# Reshaping a nanobody against a SnoaL-like protein

The target is a SnoaL-like domain-containing protein from Actinomycetota, possibly shown here as a single domain.

Target sequence: MAYDVEIVRRAFIAFEHRDAGALLEICSPHIVFEPVTARLAAGGEPYCGHAGMLRYLDDVARVWQELRPTPDRYRTGEGGLVVATGRVYAWGVGRVIDSPAGWLWRVEDGRITYGRVFGTAAGALEAAGMLTPDA

Starting nanobody (VHH): QVQLQESGGGLVQAGGSLRLSCVASGRIDDDYIMVWFRQAPGKERKFVAAIYGGRTYYAESVKGRFTISRDNAKNTVHLQMNSLKPEDTAVYYCHSSHLNRPPAYWGKGTQVTVSS

Structure prediction before any mutation:
Amino acid sequence: MAYDVEIVRRAFIAFEHRDAGALLEICSPHIVFEPVTARLAAGGEPYCGHAGMLRYLDDVARVWQELRPTPDRYRTGEGGLVVATGRVYAWGVGRVIDSPAGWLWRVEDGRITYGRVFGTAAGALEAAGMLTPDA
Amino acid sequence: QVQLQESGGGLVQAGGSLRLSCVASGRIDDDYIMVWFRQAPGKERKFVAAIYGGRTYYAESVKGRFTISRDNAKNTVHLQMNSLKPEDTAVYYCHSSHLNRPPAYWGKGTQVTVSS
């Protein structure tokens, strides 16, 4: 729904500004979040709950000098499913990422309950059961 | 399981101060995030402040006016609210969760009313 997409847009803004207040307000206390940063800073384990999301912001600050996700298309599915696709540019000590990306989100009761980052738009769309051309 | 009880709410004139407390029934330490939320009538519950791992976080609307602190010896989190405005009127909820455990805990809330 358009409302669920707005919640996801607020999440990208909060991540961009590293705004913990905005992030905690829009995230479920039971959120599970699986970003690329997890592999670099958390041994591949997801970030869970509000404590996990605060740790994610801390890990981002430690790993990346710049992390710039650029979603440019959104699709919605049943049960609060939202897929964003676009690109990620990120660099830090000894690392540069500049690639396509997809983000799979689930929004329930106005809160994000799940998020996962994919290295391709197709990966996110496939995981969501949405691998079809836009109309 | 941790139970949370808020106290310290009440009626205060604009420009005044209140100190909220949230007492936990079980031991809380630096591995628990402690968060204050508030909810005005007819509005969504909003983040106010959090403390985790010795660091504090604030909503933009309360920065410089509110201070969150934690006393682990007393299993208590405080919210010092200064320079109160009518817009701060709300029920304030204490919330906690552990880094690696699923249950999140909520208090029952304490009313803060700021008169003009």
């Amino acid at each position: 729904m358009a409302y669920d997409v707005e919640i996801v847009r607020r999440a990208f803004i909060a991540f961009e500004h590293r705004d913990a207040g905005a992030l905690l307000e829009i995230c479920s206390p039971h959120i599970v979040f699986e970003p690329v940063t997890a592999r670099l800073a958390a041994g591949g384990e997801p970030y869970c709950g509000h404590a996990g999301m605060l740790r994610y912001l801390d890990d981002v600050a430690r790993v990346w000098q710049e992390l710039r996700p650029t979603p440019d298309r959104y699709r919605t599915g049943e049960g609060g499913l939202v897929v964003a696709t676009g690109r990620v540019y990120a660099w830090g000590v000894g690392r540069v990422i500049d690639s396509p990306a997809g983000w799979l989100w689930r929004v329930e009761d106005g809160r994000i309950t799940y998020g996962r980052v994919f290295g391709t738009a197709a990966g996110a769309l496939e995981a969501a059961g949405m691998l079809t051309p836009d109309a | 399981q941790v139970q949370l009880q808020e106290s310290g709410g009440g009626l205060v004139q604009a420009g005044g101060s209140l100190r909220l407390s949230c007492v936990a029934s079980g031991r809380i330490d630096d591995d628990y995030i402690m968060v204050w939320f508030r909810q005005a009538p007819g509005k969504e519950r909003k983040f106010v402040a959090a403390i985790y791992g010795g660091r504090t976080y604030y909503a933009e609307s309360v920065k410089g006016r509110f201070t969150i602190s934690r006393d682990n010896a007393k299993n208590t989190v405080h919210l010092q609210m200064n320079s109160l405005k009518p817009e701060d009127t709300a029920v304030y909820y204490c919330h906690s969760s552990h880094l690696n455990r699923p249950p999140a805990y909520w208090g029952k809330g304490t009313q803060v009313t700021v008169s003009s």

The site is largely helical: target A20, G21 and L24 lie beside H50, A51, L54, R55 and D58, with loops nearby, including the one carrying P29. Residues are numbered sequentially along each chain, not by an antibody scheme, and both chains have an R55. All structures and changes in binding here come from computation, not experiment.

Each mutant is built on the running best and compared with it, beginning with the starting nanobody. Substitutions are always in the binder.

## Mutant 1

What does L99Y do in CDR3?

It is predicted to improve binding and becomes the running best. Tyrosine lies against target A51 and R55, as leucine did, and binder framework residue F37 gains contact with target P29. The broad ring may cover this patch better than a branched aliphatic side chain.

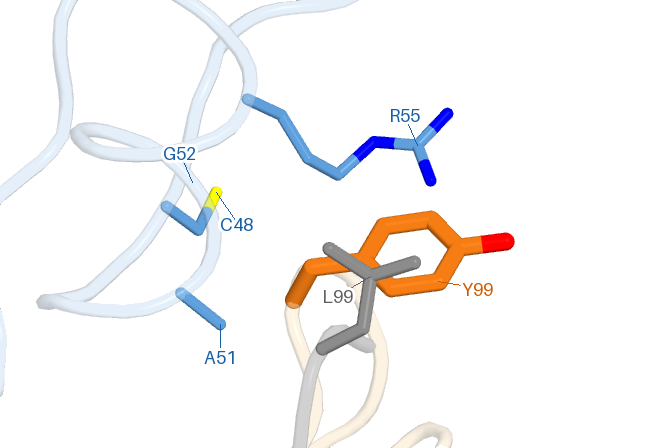
L99Y near target C48, A51, G52 and R55, with the old side chain gray, the new one orange and target residues blue. Dashes in these pictures mark polar contacts in a single prediction; some don't hold up in repeat predictions, and the text doesn't count them.

## Mutant 2

How do A50N and Y57F fare together in CDR2?

Predicted binding is much weaker. Binder A50 only grazed target L24, and Y57 rested against target A20 and L54. The mutant cannot be placed reliably, so its contacts are unknown. A larger polar group beside leucine could be costly, as could losing the tyrosine hydroxyl.

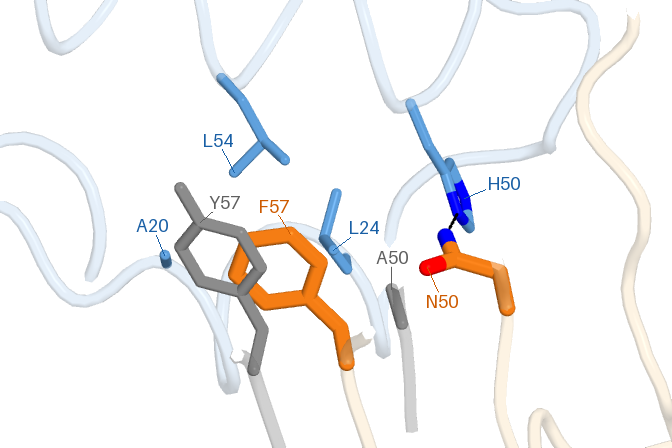
Y57F and A50N with target A20, L24, H50 and L54.

## Mutant 3

What follows from Y52W in CDR2 and Y99F in CDR3?

The ranking is essentially unchanged, and neither is kept. Binder position 52 trades target A51 for R55 while retaining L54, and F99 keeps tyrosine's contacts with target A51 and R55. Both positions seem to accept another aromatic ring.

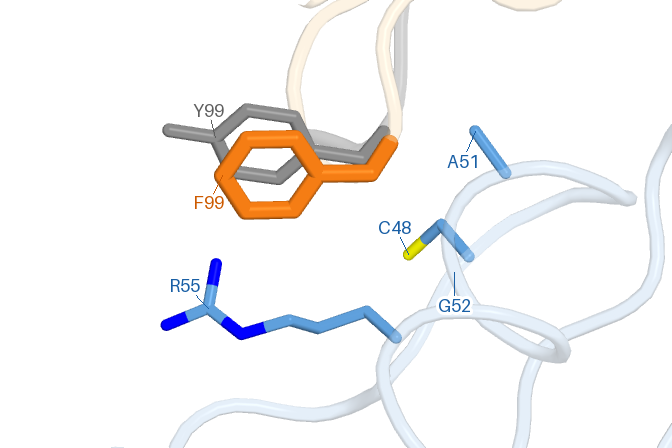
Y99F with target C48, A51, G52 and R55.

## Mutant 4

What happens with I33V and V35L in CDR1?

Predicted affinity increases, and both join the running best. Binder position 33 shrinks, leaving target H50 to touch A51 and L54, while L35 presses against the H50 that valine scarcely reached. Binder S97 gains a hydrogen bond to the backbone of target A51. Redistributing hydrophobic bulk may seat the binder better, though neither substitution can be credited alone.

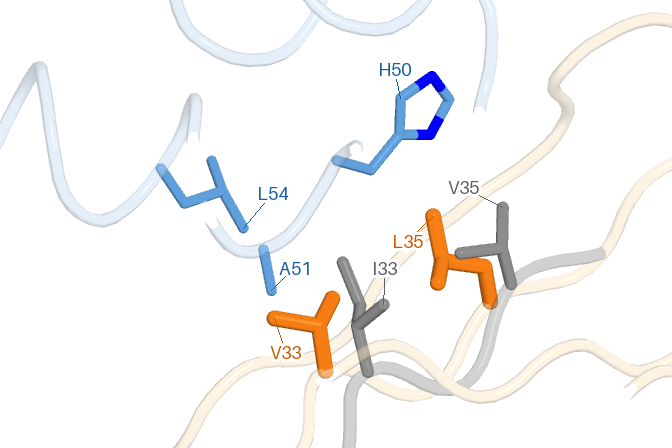
I33V and V35L with target H50, A51 and L54.

## Mutant 5

What is the effect of R55Y in the binder's CDR2?

The predicted effect is strongly negative, so arginine stays. Its salt bridge with target D58 disappears, and tyrosine finds no lasting partner. The lost charge pair may contribute, but the contacts alone do not account for the size of the drop.

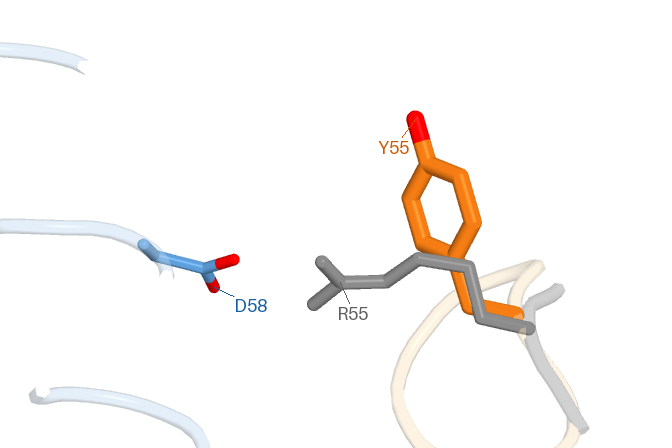
Binder R55Y with target D58.

## Mutant 6

How does V33I in CDR1 combine with Y57F in CDR2?

This mutant ranks far lower and is discarded. I33 adds target H50 to valine's contacts with A51 and L54, while F57 keeps target A20 and L54 but loses L24. Binder S97 also loses its hydrogen bond to target A51. Crowding beside binder L35 or the missing hydroxyl could be responsible.

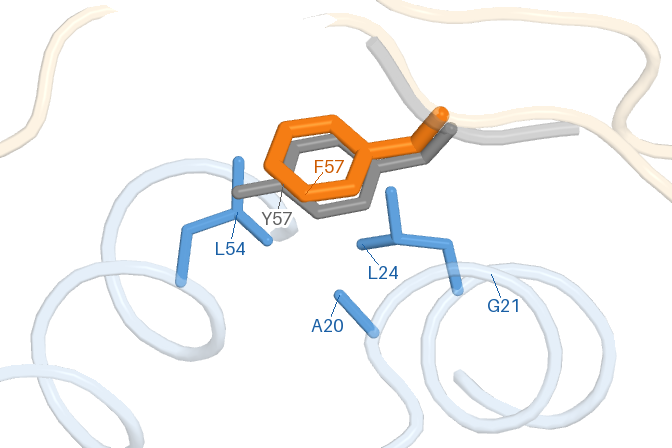
Y57F with target A20, G21, L24 and L54.

## Mutant 7

What comes of R55G in the binder's CDR2?

Predicted affinity decreases, and arginine is again retained. Glycine makes no steady contact in place of the salt bridge to target D58, and binder Y57 slips off target L24. Added backbone flexibility may unsettle this part of CDR2.

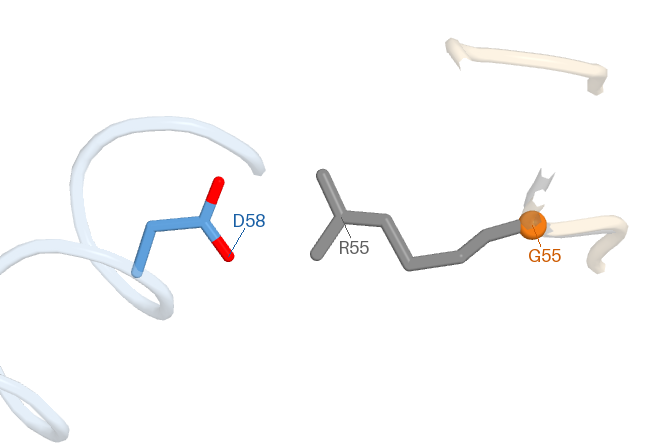
Binder R55G with target D58.

## Mutant 8

Where do L35I in CDR1 and Y99F in CDR3 leave the design?

It ranks about level, so the running best stands. I35 reaches target L24 as well as H50. F99 touches target C48, giving up tyrosine's contacts with A51 and R55, including a hydrogen bond to R55. The whole binder shifts: its F37 moves from target P29 and H50 to E25, and its E44 forms a salt bridge with target R10. Gains and losses appear to cancel.

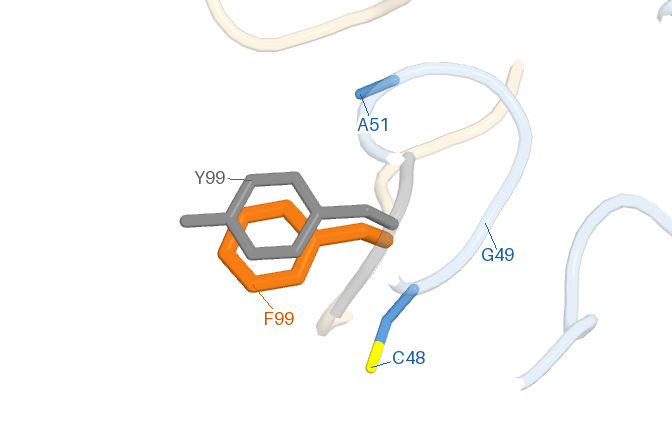
Y99F with target C48, G49 and A51, the old binder overlaid on the new pose.

## Mutant 9

What do Y52F and Y57G do to CDR2?

They are predicted to impair binding severely and are dropped. F52 still meets target L54, but G57 merely brushes target G21, where tyrosine covered A20, L24 and L54. Binder S97 loses its hydrogen bond to target A51, and a new salt bridge from binder K63 to target D19 does not compensate. Uncovering the hydrophobic patch is the likelier cause.

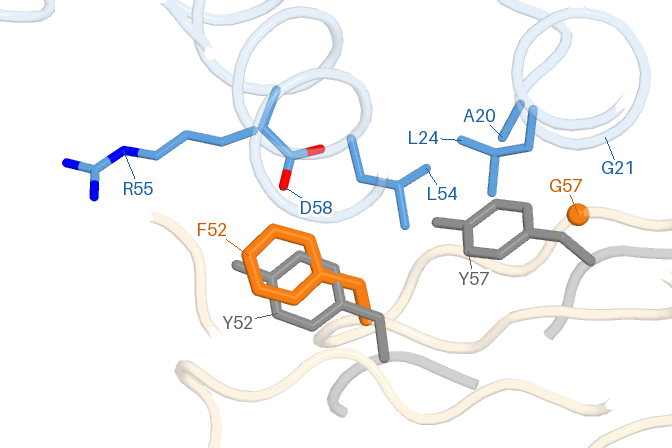
Y57G and Y52F with target A20, G21, L24, L54, R55 and D58.

## Mutant 10

How do V33A and L35I perform in CDR1?

Predicted binding is stronger, making this the running best. A33 keeps target A51 but releases L54, while I35 adds target L24 to H50. In the binder framework, F37 trades target P29 for L24, and F47 gains contact with target G21 and a backbone hydrogen bond to E25. Binder E44 also leaves the like-charged target D109. The smaller residue at 33 may let isoleucine and the framework settle closer.

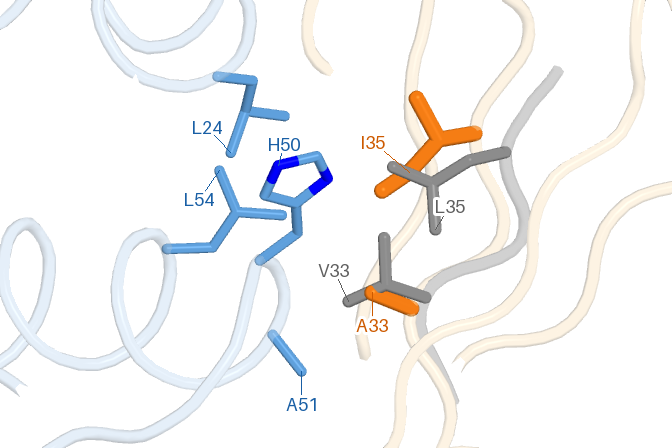
V33A and L35I with target L24, H50, A51 and L54.

## Mutant 11

What results from A33V in CDR1 with S97E in CDR3?

Predicted affinity hardly moves, and neither is adopted. V33 regains target L54. Like serine, E97 hydrogen-bonds to the backbone of target H50 and A51, but it leans on G49 and H50 instead of H50 and A51. The pose shifts, pulling binder I35 and F37 off target L24 and returning binder E44 toward target D109, which may offset any gain.

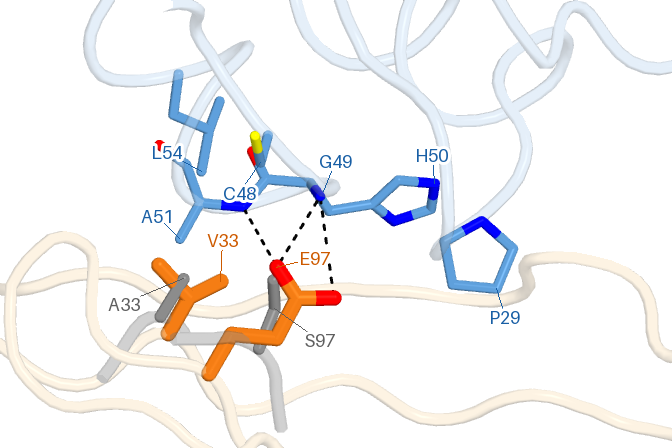
S97E and A33V with target P29, C48, G49, H50, A51 and L54.

## Mutant 12

How does CDR3 respond to Y99W and P103E?

The predicted effect is positive, and both enter the running best. Where Y99 touched only target R55, W99 spreads across A42, E45, Y47, A51 and R55, and its backbone hydrogen-bonds to that of target C48. Binder D31 gains a salt bridge with target R55, binder P102 a backbone hydrogen bond to target H30, and binder A104 contact with target P29, though a few contacts elsewhere lapse.

The large indole, bridging loop and helix, is the probable contributor. Position 103 makes no steady contact before or after, but removing proline could reshape CDR3.

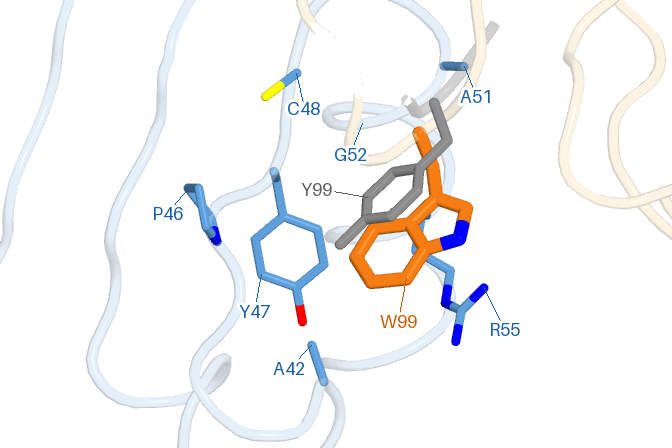
Y99W with target A42, P46, Y47, C48, A51, G52 and R55.

## Mutant 13

What happens when A33S in CDR1 accompanies P102F in CDR3?

Predicted affinity falls sharply, so both are rejected. S33 touches target A51 as alanine did. F102 reaches target V32 and C48 but lacks proline's backbone hydrogen bond to H30. Binder W99 loses target E45, and binder A104 loses target P29. Proline may hold the loop in shape, and a hydroxyl may suit the nonpolar A51 contact poorly.

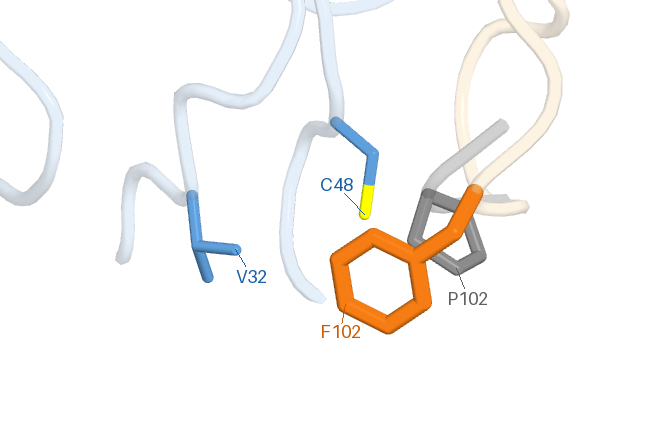
P102F with target V32 and C48.

## Mutant 14

How do Y52F in CDR2 and R101S in CDR3 compare with the running best?

The predicted effect is neutral, and they are not carried forward. F52 stays against target L54 and R55 without tyrosine's hydrogen bond to R55, and binder D31 loses its salt bridge there. Position 101 remains peripheral, near target C48. Binder N100 gains a hydrogen bond to the backbone of target P46, and binder P102 contacts target C48, perhaps balancing the losses.

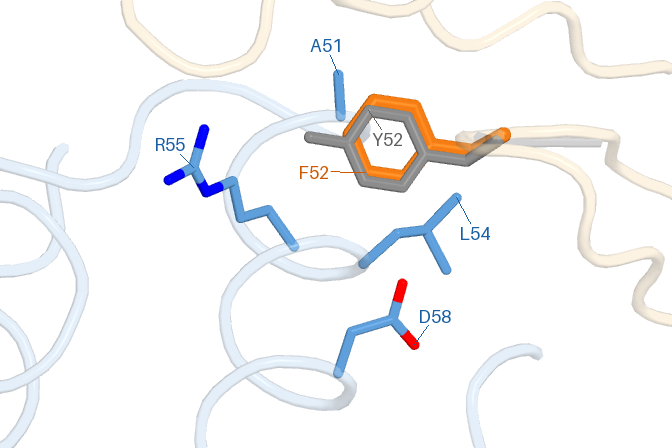
Y52F with target A51, L54, R55 and D58.

## Mutant 15

What does the charge reversal R55E do in the binder's CDR2?

Predicted binding is about the same, and arginine remains. Glutamate loses the salt bridge to target D58 and makes no lasting contact, so the bridge appears dispensable in this design. The contacts do not explain why tyrosine and glycine fared worse, although those were tried on an earlier running best.

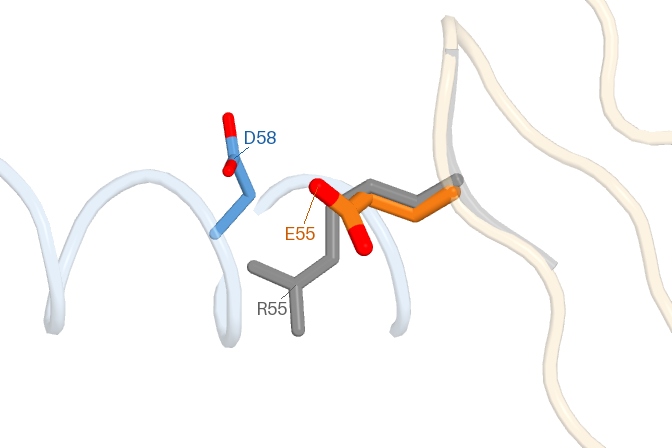
Binder R55E with target D58.

## Mutant 16

What is the outcome of S97M and N100M in CDR3?

The mutant ranks much lower and is set aside. M97 touches target C48, G49 and A51 but loses serine's hydrogen bond to the A51 backbone. M100 rests on target E45, which asparagine only skimmed. Hydrogen bonds from binder F47 to target E25 and from binder H95 to target H50 also vanish. Nonpolar contact seems a poor substitute for polar pairing here, though either substitution could be responsible.

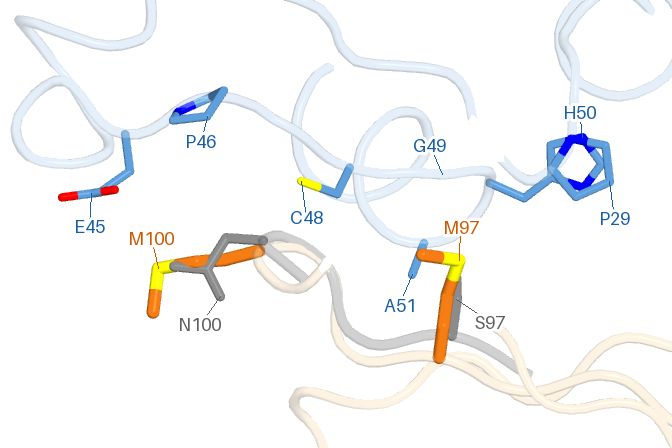
S97M and N100M with target P29, E45, P46, C48, G49, H50 and A51.

## Mutant 17

How does A33S in CDR1 fare alongside W99I in CDR3?

The pair is predicted to impair binding greatly and is not kept. S33 still touches target A51. I99 retains only target A51 and R55, losing A42, E45, Y47 and the backbone hydrogen bond with C48. Binder D31 and Y52 also lose their polar links to target R55. Isoleucine is probably too small to span the site, but serine, also present in mutant 13, may share the blame.

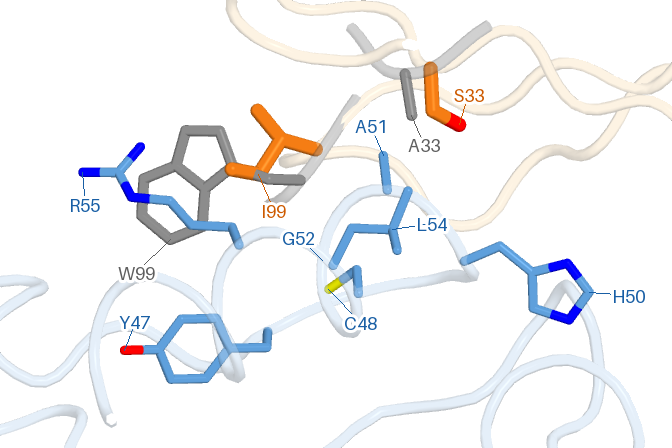
W99I and A33S with target Y47, C48, H50, A51, G52, L54 and R55.

## Mutant 18

What do Y52F in CDR2 and S97N in CDR3 bring?

Predicted affinity stays roughly level, leaving the running best in place. F52 keeps target L54 and R55, but its hydrogen bond and binder D31's salt bridge to target R55 are lost. N97 extends serine's backbone hydrogen bonding from target A51 to C48 and H50 and touches G49 and A51, possibly making up the difference.

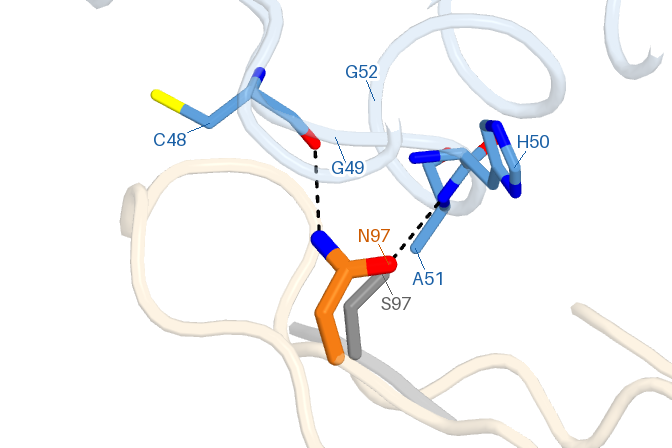
S97N with target C48, G49, H50, A51 and G52.

## What this target wants

The best design overall is mutant 12, which carries I33A, V35I, L99W and P103E relative to the start. It ranks far higher than the starting nanobody, and its interface is predicted with confidence.

Final sequence: QVQLQESGGGLVQAGGSLRLSCVASGRIDDDYAMIWFRQAPGKERKFVAAIYGGRTYYAESVKGRFTISRDNAKNTVHLQMNSLKPEDTAVYYCHSSHWNRPEAYWGKGTQVTVSS

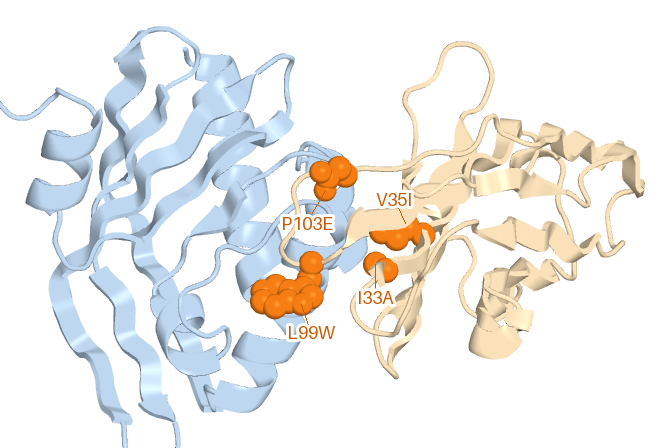
The final complex, with the target pale blue, the binder pale orange and side chains that differ from the start as orange spheres.

The predictions favor hydrophobic cover for the target's helices. Binder A33 meets target A51, and I35 meets L24 and H50, supported by binder F37, F47 and H95. Binder Y57 covers target A20 and L54 and hydrogen-bonds to D58, while position 52 accepts various aromatic rings against target L54.

In CDR3, they favor a large aromatic at 99, ideally tryptophan, reaching from target A51 and R55 to the loop spanning A42 to C48. Position 97 suits a polar side chain that can hydrogen-bond to the target backbone around A51, and P102 is worth preserving. The salt bridges from binder D31 and R55 appear less essential, since some mutants lose one without a predicted penalty.

The predictions argue against tyrosine or glycine at binder position 55. They also disfavor replacing Y57, and using serine at 33, asparagine at 50, methionine at 97 or 100, isoleucine at 99 or phenylalanine at 102, though each of these was tried only alongside another substitution.